A tryptophan, set in a helix with methionines and charged side chains as neighbours at the interface, marks the binding site on YdfG, an uncharacterized protein from Bacillus subtilis. Here we compare variants of a 90-residue minibinder against it, each made from the running best. Every structure and outcome below is computed, and none comes from a measurement.

Target sequence: MSQRVSYYEIAPEGMKIMMDMEKYTKQSSINRTTRELIKIRVSQMNGCAFCIDMHTSDARKMGETEQRIYCLHAWNECDFYSPEEKAALELSEHITLIPSKRVPDELYHRVREHYDEEQYVDLVLIINQINSWNRISIAMGNRAASK

Starting binder: MDELQRLIREALAEANNETDEEGEDAAAKRAVEYLRQFHREHDGDEDDEVMQRLYAAARFIEERGPTDASFDELRFLFNNLGLYEEFILQ

Folding the sequences together gives this model.
């Protein structure tokens, strides 16, 4: 095995819970393009190579441009992300760095200009889920494979 | 090659090549159904290491219950069990 432990065999009940949460967040009304941008950006911030590789590949096959993928690290300096996408990306960065950034009321209100209450909760859960997968992947020694 | 092993590989390859979420989900669902069939038709006493690991994946899917798994989740599972290069990157 290339990873540290066979965590699906060791803790199958815990991994089933992770999968059930993924099923829930997949049903949200947050569109797939935004969900993939969130997943890529959070994975970049955490340095999860396996997750970056997986989600950039998914984004490309679904029509995402190389420019939007390459510049995502600096999304705030670009004019080719929508206001809705920028709000989701800003929230993603704050939740990923929550000990230092928090979620100020101003940010909450900016996100709510584009997302209703249900979507806001779903955004937080989507962000939490990718952070959790990044943490598992890194802690277990997952690596991106050469294609 | 075991016929179910081939079918699982083909379904995962289809999921990997789909350009929209609906097609990806449909292919992942087929892979899950083949994994459940694999679990029913095998007993985990495989001599072949790939077959042993595939049985572990199938057992996880079966013991989870009737719930589907997304292609994301199948990729994490297969990677953890050392199956990623053979079943996903093919």
């Amino acid at each position: 095995m290339s990873q540290r432990v066979s965590y699906y065999e060791i803790a199958p009940e815990g991994m089933k819970i992770m999968m059930d949460m993924e099923k829930y967040t997949k049903q949200s009304s947050i569109n797939r393009t935004t969900r993939e941008l969130i997943k890529i950006r959070v994975s970049q911030m955490n340095g999860c190579a396996f997750c970056i590789d997986m989600h950039t590949s998914d984004a490309r096959k679904m029509g995402e441009t190389e420019q939007r993928i390459y510049c995502l690290h600096a999304w705030n300096e670009c004019d080719f992300y929508s206001p809705e996408e920028k709000a989701a990306l800003e929230l993603s960065e704050h939740i990923t760095l929550i000990p230092s950034k928090r979620v100020p009321d101003e940010l909450y209100h900016r996100v709510r200009e584009h997302y209703d209450e249900e979507q806001y909760v779903d955004l937080v859960l989507i962000i939490n889920q990718i952070n959790s997968w990044n943490r598992i992947s890194i802690a277990m020694g997952n690596r991106a494979a050469s294609k | 090659m075991d016929e179910l092993q081939r079918l699982i590989r083909e379904a995962l390859a289809e999921a990997n090549n789909e350009t929209d979420e609906e097609g990806e989900d449909a292919a992942a669902k087929r892979a899950v159904e083949y994994l459940r069939q694999f679990h029913r038709e095998h007993d985990g006493d495989e001599d072949d290491e790939v077959m042993q690991r595939l049985y572990a994946a199938a057992r996880f899917i079966e013991e989870r219950g009737p719930t589907d798994a997304s292609f994301d989740e199948l990729r994490f599972l297969f990677n953890n069990l050392g199956l990623y290069e053979e079943f996903i990157l093919q």

Problem: Does Asn80Ser, in the binder's fourth helix, affect binding?

Solution: It doesn't appear to in the prediction. Asn80 hydrogen-bonds to the target's Gln3 and the backbone of Val5, Tyr7 and Tyr8. The shorter serine gives up that network but keeps a backbone hydrogen bond with Gln3 and still rests against both tyrosines, which may be enough. The start remains the running best.

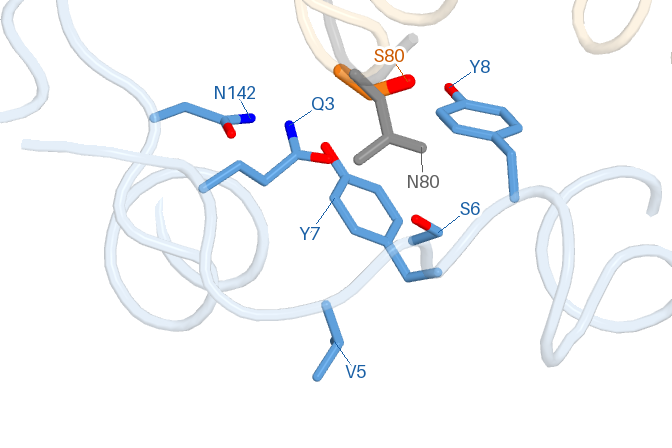
Asn80Ser near target Gln3, Tyr7 and Tyr8, with the old side chain gray, the new one orange and target residues blue. Here and below, any dashes link polar atoms that lie close in one sampled model; the discussion ignores those that don't recur across predictions.

Problem: What is the effect of Phe60Tyr, in the third helix?

Solution: Unfavourable: predicted binding suffers. Either ring lies against the target's Tyr8, Pro12, Met15 and Met19, and tyrosine trades packing against Lys16 for a hydrogen bond to its backbone. Elsewhere, binder Glu21 loses its salt bridge to target Lys26, but the contacts give no clear cause for the drop. The variant is set aside.

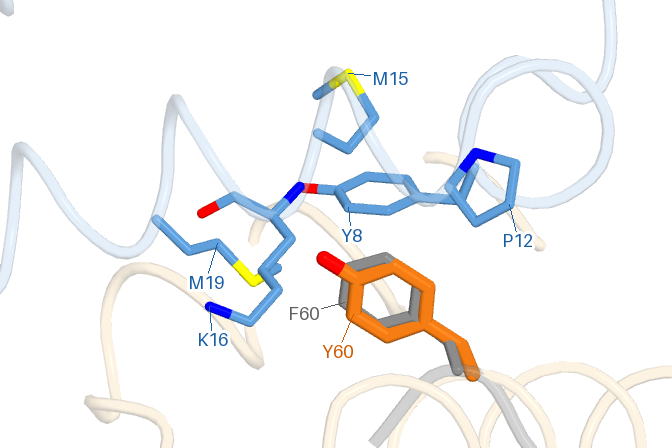
Phe60Tyr among target Tyr8, Pro12, Met15, Lys16 and Met19.

Problem: Does a variant with Glu18Ala, Phe60Tyr and Glu73Ser hold the target as well as the start?

Solution: Yes, and it is predicted to hold far better, so it becomes the running best. In a binder loop, Ala18 gives up a backbone hydrogen bond with target Lys61. Tyr60 bonds to the backbone of target Pro12 and Lys16. In the fourth helix, Ser73 still touches target Met19 but leaves Glu22. Removing an acid from beside that acid plausibly eases repulsion, though no single mutation can take the credit.

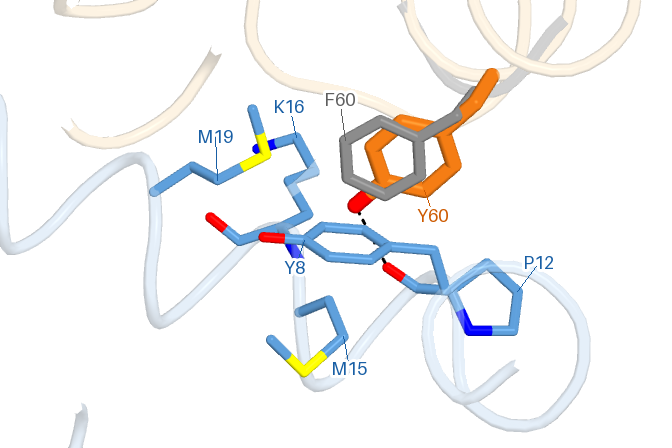
Phe60Tyr, one of this variant's mutations, with target Tyr8, Pro12, Lys16 and Met19.

Problem: Is Leu81Asp, in the fourth helix, an upgrade or a downgrade?

Solution: Neither; the prediction is a sideways move. Leucine only grazes the target's Met1 and Glu9, and aspartate only grazes Met1, so there is probably little to gain or lose. Leu81 stays.

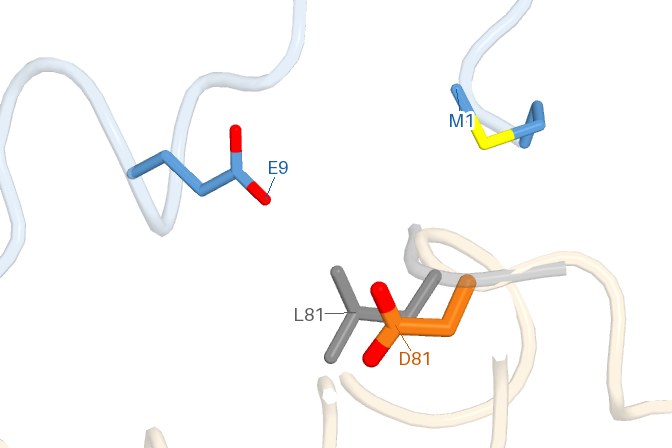
Leu81Asp near target Met1 and Glu9.

Problem: Do Thr19Asp, Asn79Tyr and Leu81Asn together affect binding?

Solution: They seem to: predicted binding weakens sharply, and none is kept. Binder positions 19, in a loop, and 81 hardly reach the target before or after. In the fourth helix, Tyr79 keeps asparagine's contact with target Phe50, reaches Asn142 and hydrogen-bonds to the backbone of Arg143. The large ring may crowd this spot, but its effect cannot be separated from the others.

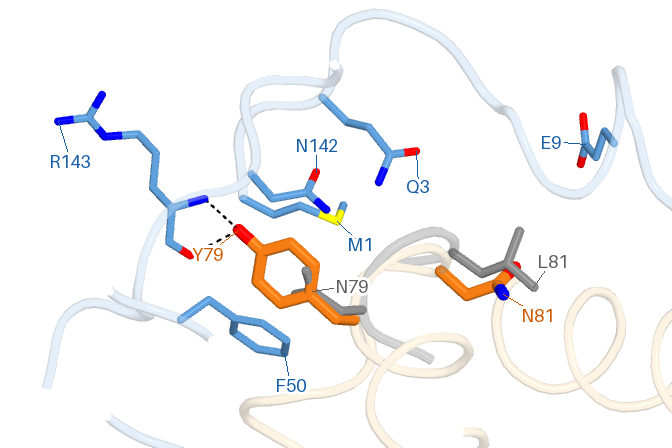
Asn79Tyr and Leu81Asn with target Met1, Phe50, Asn142 and Arg143.

Problem: How would you characterise Arg75Met, in the fourth helix?

Solution: Unfavourable: modelled binding suffers, so Arg75 stays. Arginine lies along target Met54 and forms a salt bridge with Asp58. Methionine preserves the nonpolar contact but has no charge to offer, which suggests that the salt bridge matters.

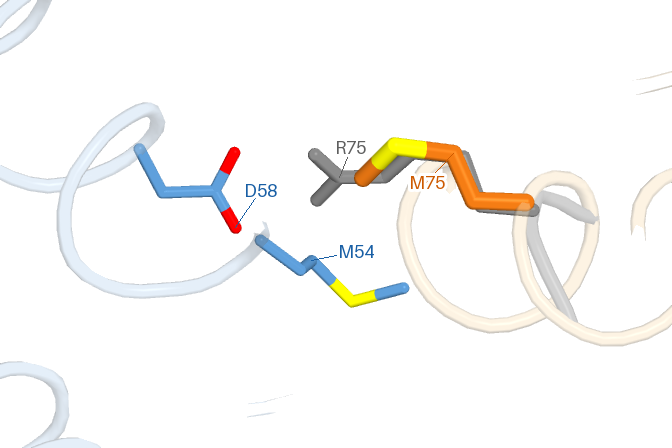
Arg75Met beside target Met54 and Asp58.

Problem: With Asn80Ser made on the present running best, does the binder hold on as well as before?

Solution: Yes, and slightly better in the prediction, so Ser80 is carried forward. As earlier, serine drops the hydrogen bonds to the backbone of target Val5, Tyr7 and Tyr8 while staying against the tyrosines. Binder Leu89 also gains contact with target Ala145. With the same local change as before, the small benefit may depend on the surrounding design.

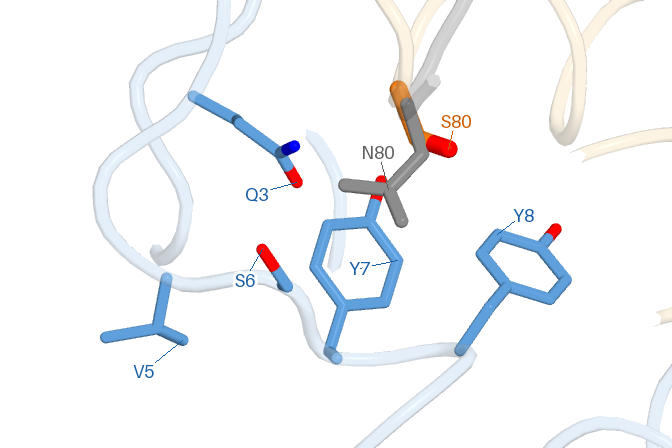
Asn80Ser with target Gln3, Val5, Ser6, Tyr7 and Tyr8.

Problem: Is Asp25Pro, in the second helix, an upgrade or a downgrade?

Solution: A large predicted downgrade. Asp25 forms a salt bridge with target Lys26, whereas proline makes no lasting contact. Binder Glu21 also loses its bridges to target Lys26, Arg32 and Arg35. Proline lacks the backbone hydrogen that a helix relies on, so it probably distorts this whole acidic stretch. Asp25 stays.

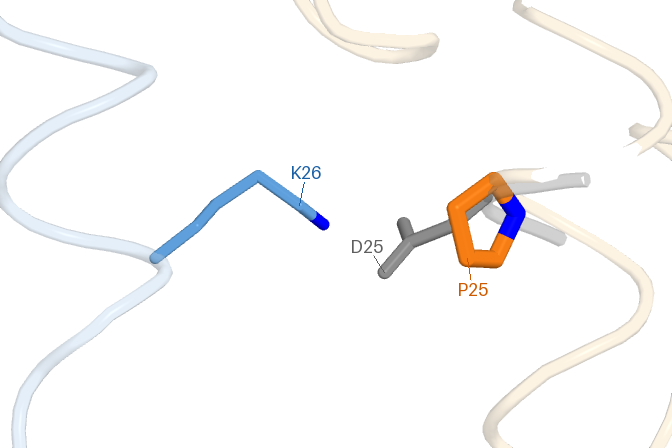
Asp25Pro near target Lys26.

Problem: Does Ala69Val, in the loop before the fourth helix, affect binding?

Solution: It seems to: computed binding improves slightly, and Val69 joins the running best. Both side chains merely brush target Met19, but binder Leu77 now settles against that methionine, and binder Glu24 against target Met62. The benefit may therefore be indirect.

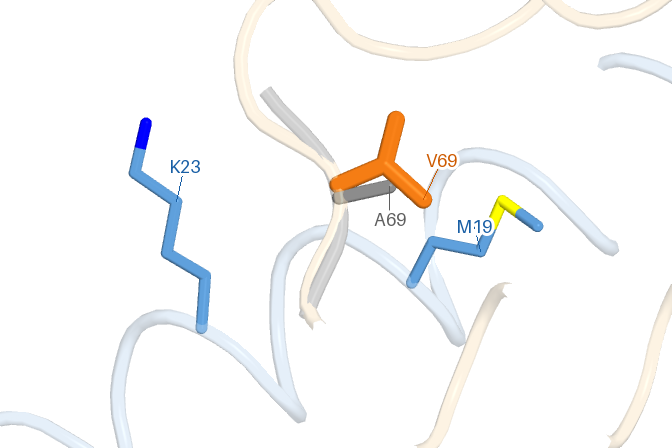
Ala69Val near target Met19 and Lys23.

Problem: What is the effect of Asn79Val on binding?

Solution: Neutral: predicted binding is essentially unaltered. Valine keeps the contact with target Phe50 and adds Asn142, while binder Leu77 slips off target Met19. Gains and losses may cancel, and Asn79 remains.

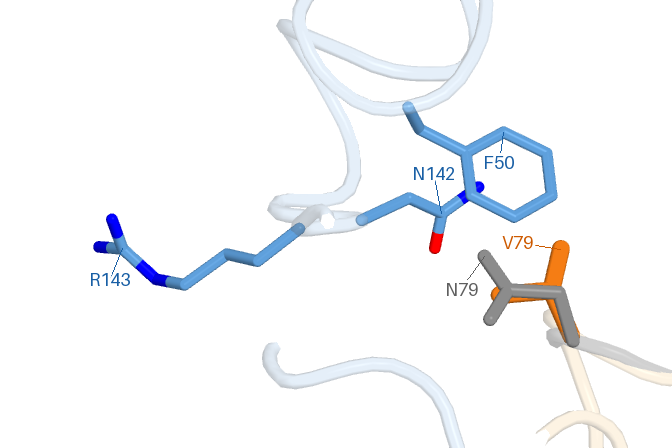
Asn79Val with target Phe50, Asn142 and Arg143.

Problem: Does the binder hold on as well with Asn16Leu in its first helix?

Solution: Yes, about as well in the model. Asparagine hydrogen-bonds with target Lys61, which leucine scarcely reaches. Those bonds apparently contribute little, perhaps because water can serve the lysine equally well. The running best is unchanged.

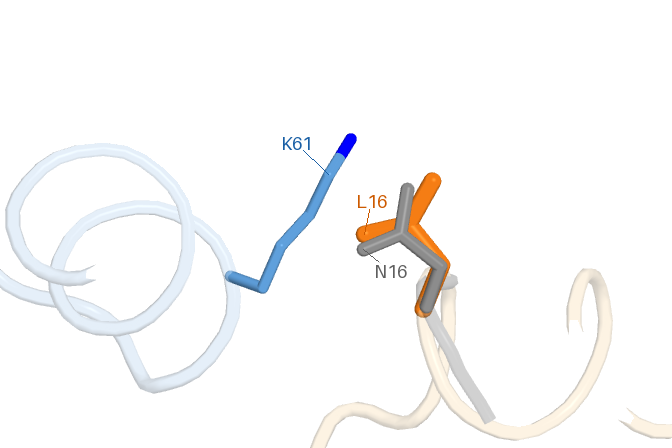
Asn16Leu near target Lys61.

Problem: Is Ser80Ile an upgrade or a downgrade?

Solution: A downgrade, and a large one in the prediction. Isoleucine touches the target's Gln3, Tyr7, Tyr8 and Asn142, but loses serine's backbone hydrogen bond with Gln3. Since both asparagine and serine are tolerated, a branched, nonpolar side chain probably fits poorly so near the target's backbone. Ser80 stays.

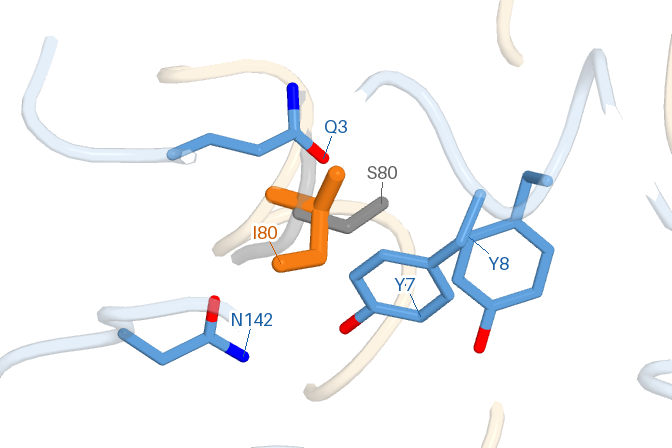
Ser80Ile among target Gln3, Tyr7, Tyr8 and Asn142.

Problem: Does Arg64Tyr, in the third helix, affect binding?

Solution: It seems to: predicted binding improves a little, and Tyr64 is carried forward. Arginine touches target Pro12 and forms a salt bridge with Glu13. Tyrosine instead spreads across Pro12, Glu13 and Lys16, and the broad ring may just outweigh the lost charge pair.

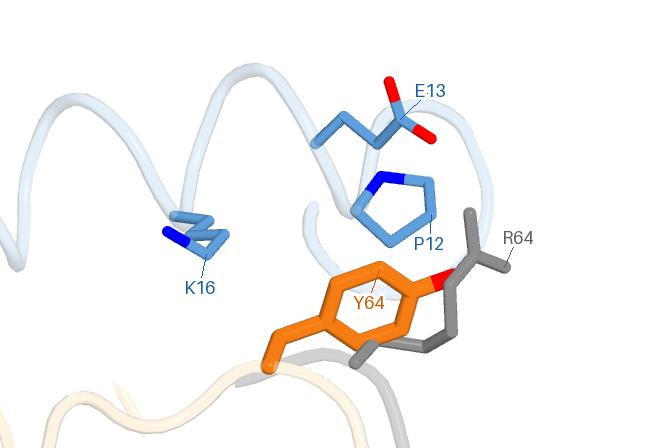
Arg64Tyr beside target Pro12, Glu13 and Lys16.

Problem: How would you characterise the binder mutation Asn16Ala?

Solution: Neutral: computed binding is about the same. Alanine loses the side-chain hydrogen bond to target Lys61 but keeps the backbone one, and binder Ala15 and Glu24 pick up contacts with that lysine. As with leucine, the amide looks dispensable. The running best keeps Asn16.

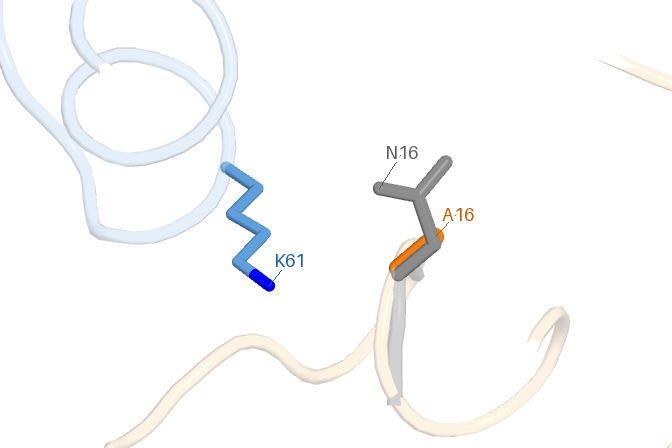
Asn16Ala near target Lys61.

Problem: Does a variant with Asp25Glu, Tyr60Phe and Tyr84Leu hold on as well as the running best?

Solution: No, it is predicted to hold less well, and it is set aside. Glu25 preserves the salt bridge to target Lys26, and Leu84, in the fifth helix, still meets target Phe50. Phe60 loses the hydrogen bonds to the backbone of target Pro12 and Lys16. That loss is a tempting explanation, but the mutations arrive together, and phenylalanine beats tyrosine in the starting design.

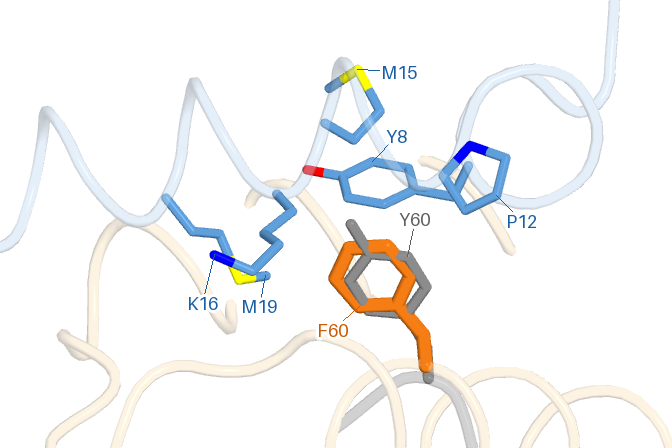
Tyr60Phe among target Tyr8, Pro12, Met15, Lys16 and Met19.

Problem: Is Glu24Gln, in the second helix, an upgrade or a downgrade?

Solution: Neither; it is modelled as a sideways move. Glutamate pairs with target Arg32 but sits close to the like-charged Asp58. Glutamine hydrogen-bonds to both and stays against Met62. Shedding an attraction along with a repulsion plausibly evens out, and Glu24 remains.

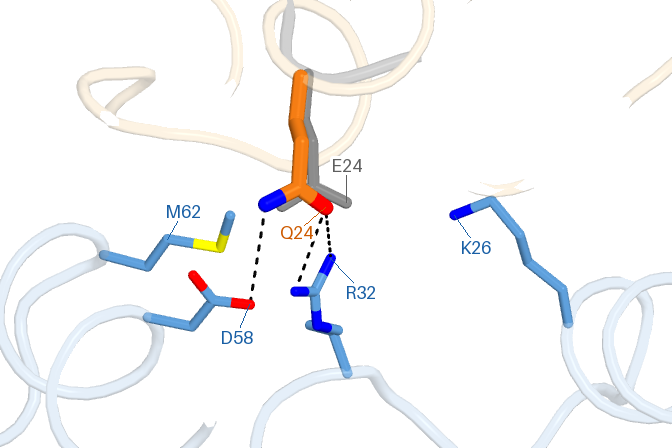
Glu24Gln with target Lys26, Arg32, Asp58 and Met62.

Problem: Do Tyr64Arg, Pro66Leu and Asn79Thr together affect binding?

Solution: They don't appear to in the prediction. Arg64 regains its salt bridge with target Glu13, loop position 66 shifts from target Met19 to Lys16, and Thr79 touches target Phe50 as asparagine does. Small opposing effects could be hidden in the combination. None is carried forward.

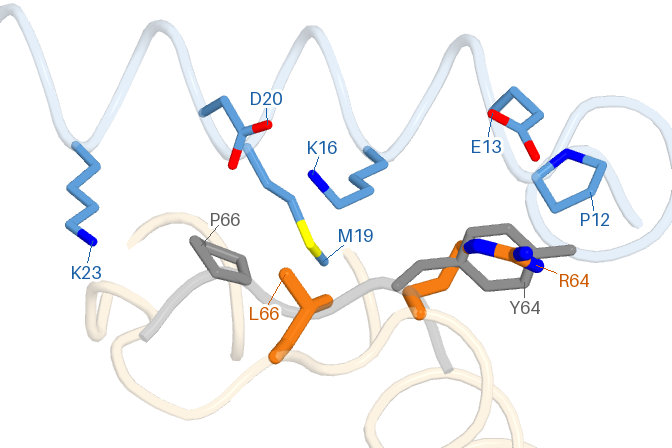
Tyr64Arg and Pro66Leu with target Pro12, Glu13, Lys16 and Met19.

Problem: What is the effect of Ser73Ile on binding?

Solution: Strongly unfavourable: predicted binding suffers badly, so Ser73 stays. Serine touches only target Met19, while isoleucine also reaches Glu22 and Trp133. Meanwhile binder Pro66 loses contact with Met19, and binder Asp72 no longer rests against Glu22. The branched side chain probably wedges into a space that suits it poorly.

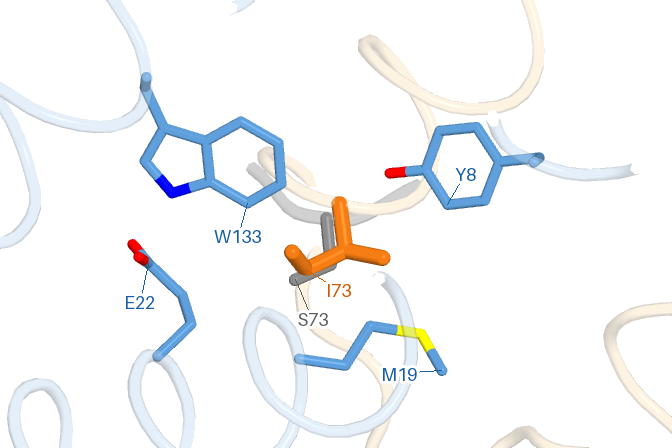
Ser73Ile among target Tyr8, Met19, Glu22 and Trp133.

The best design overall carries Glu18Ala, Phe60Tyr, Arg64Tyr, Ala69Val, Glu73Ser and Asn80Ser. It is predicted to bind far better than the start, with a confidently modelled interface.

Final binder: MDELQRLIREALAEANNATDEEGEDAAAKRAVEYLRQFHREHDGDEDDEVMQRLYAAARYIEEYGPTDVSFDSLRFLFNSLGLYEEFILQ

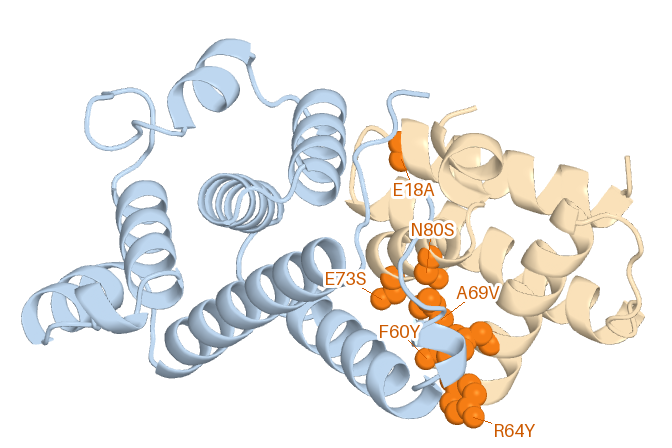
The final complex, with the target pale blue, the binder pale orange and side chains that differ from the start as orange spheres.

So what does YdfG want from a binder? The predictions favour a nonpolar centre built on the binder's fourth helix. Phe76 lies against the target's Phe50, Cys51, Met54 and Trp133, and Leu77 against its Tyr8 and Met19, although no variant tests either position. From the third helix, aromatic rings at 60 and 64 cover the target surface around Pro12. Tyrosine has a slight edge at 64, while at 60 it is a setback alone and appears in an improvement only alongside Glu18Ala and Glu73Ser.

Around that centre, the predictions favour complementary charges: binder Arg75 opposite target Asp58, and an intact second helix presenting Glu21 and Asp25 to the target's patch of Lys26, Arg32 and Arg35. At binder positions 73 and 80, they favour small, polar serine. Positions 16, 24, 79 and 81 tolerate the single mutations tried.

The changes to avoid are proline at 25, loss of the positive charge at 75, and isoleucine at 73 or 80, with tyrosine at 79 also suspect. Those isoleucines touch more of the target than the serines they replace, yet predicted binding is far worse, so fit appears to count for more than added contact.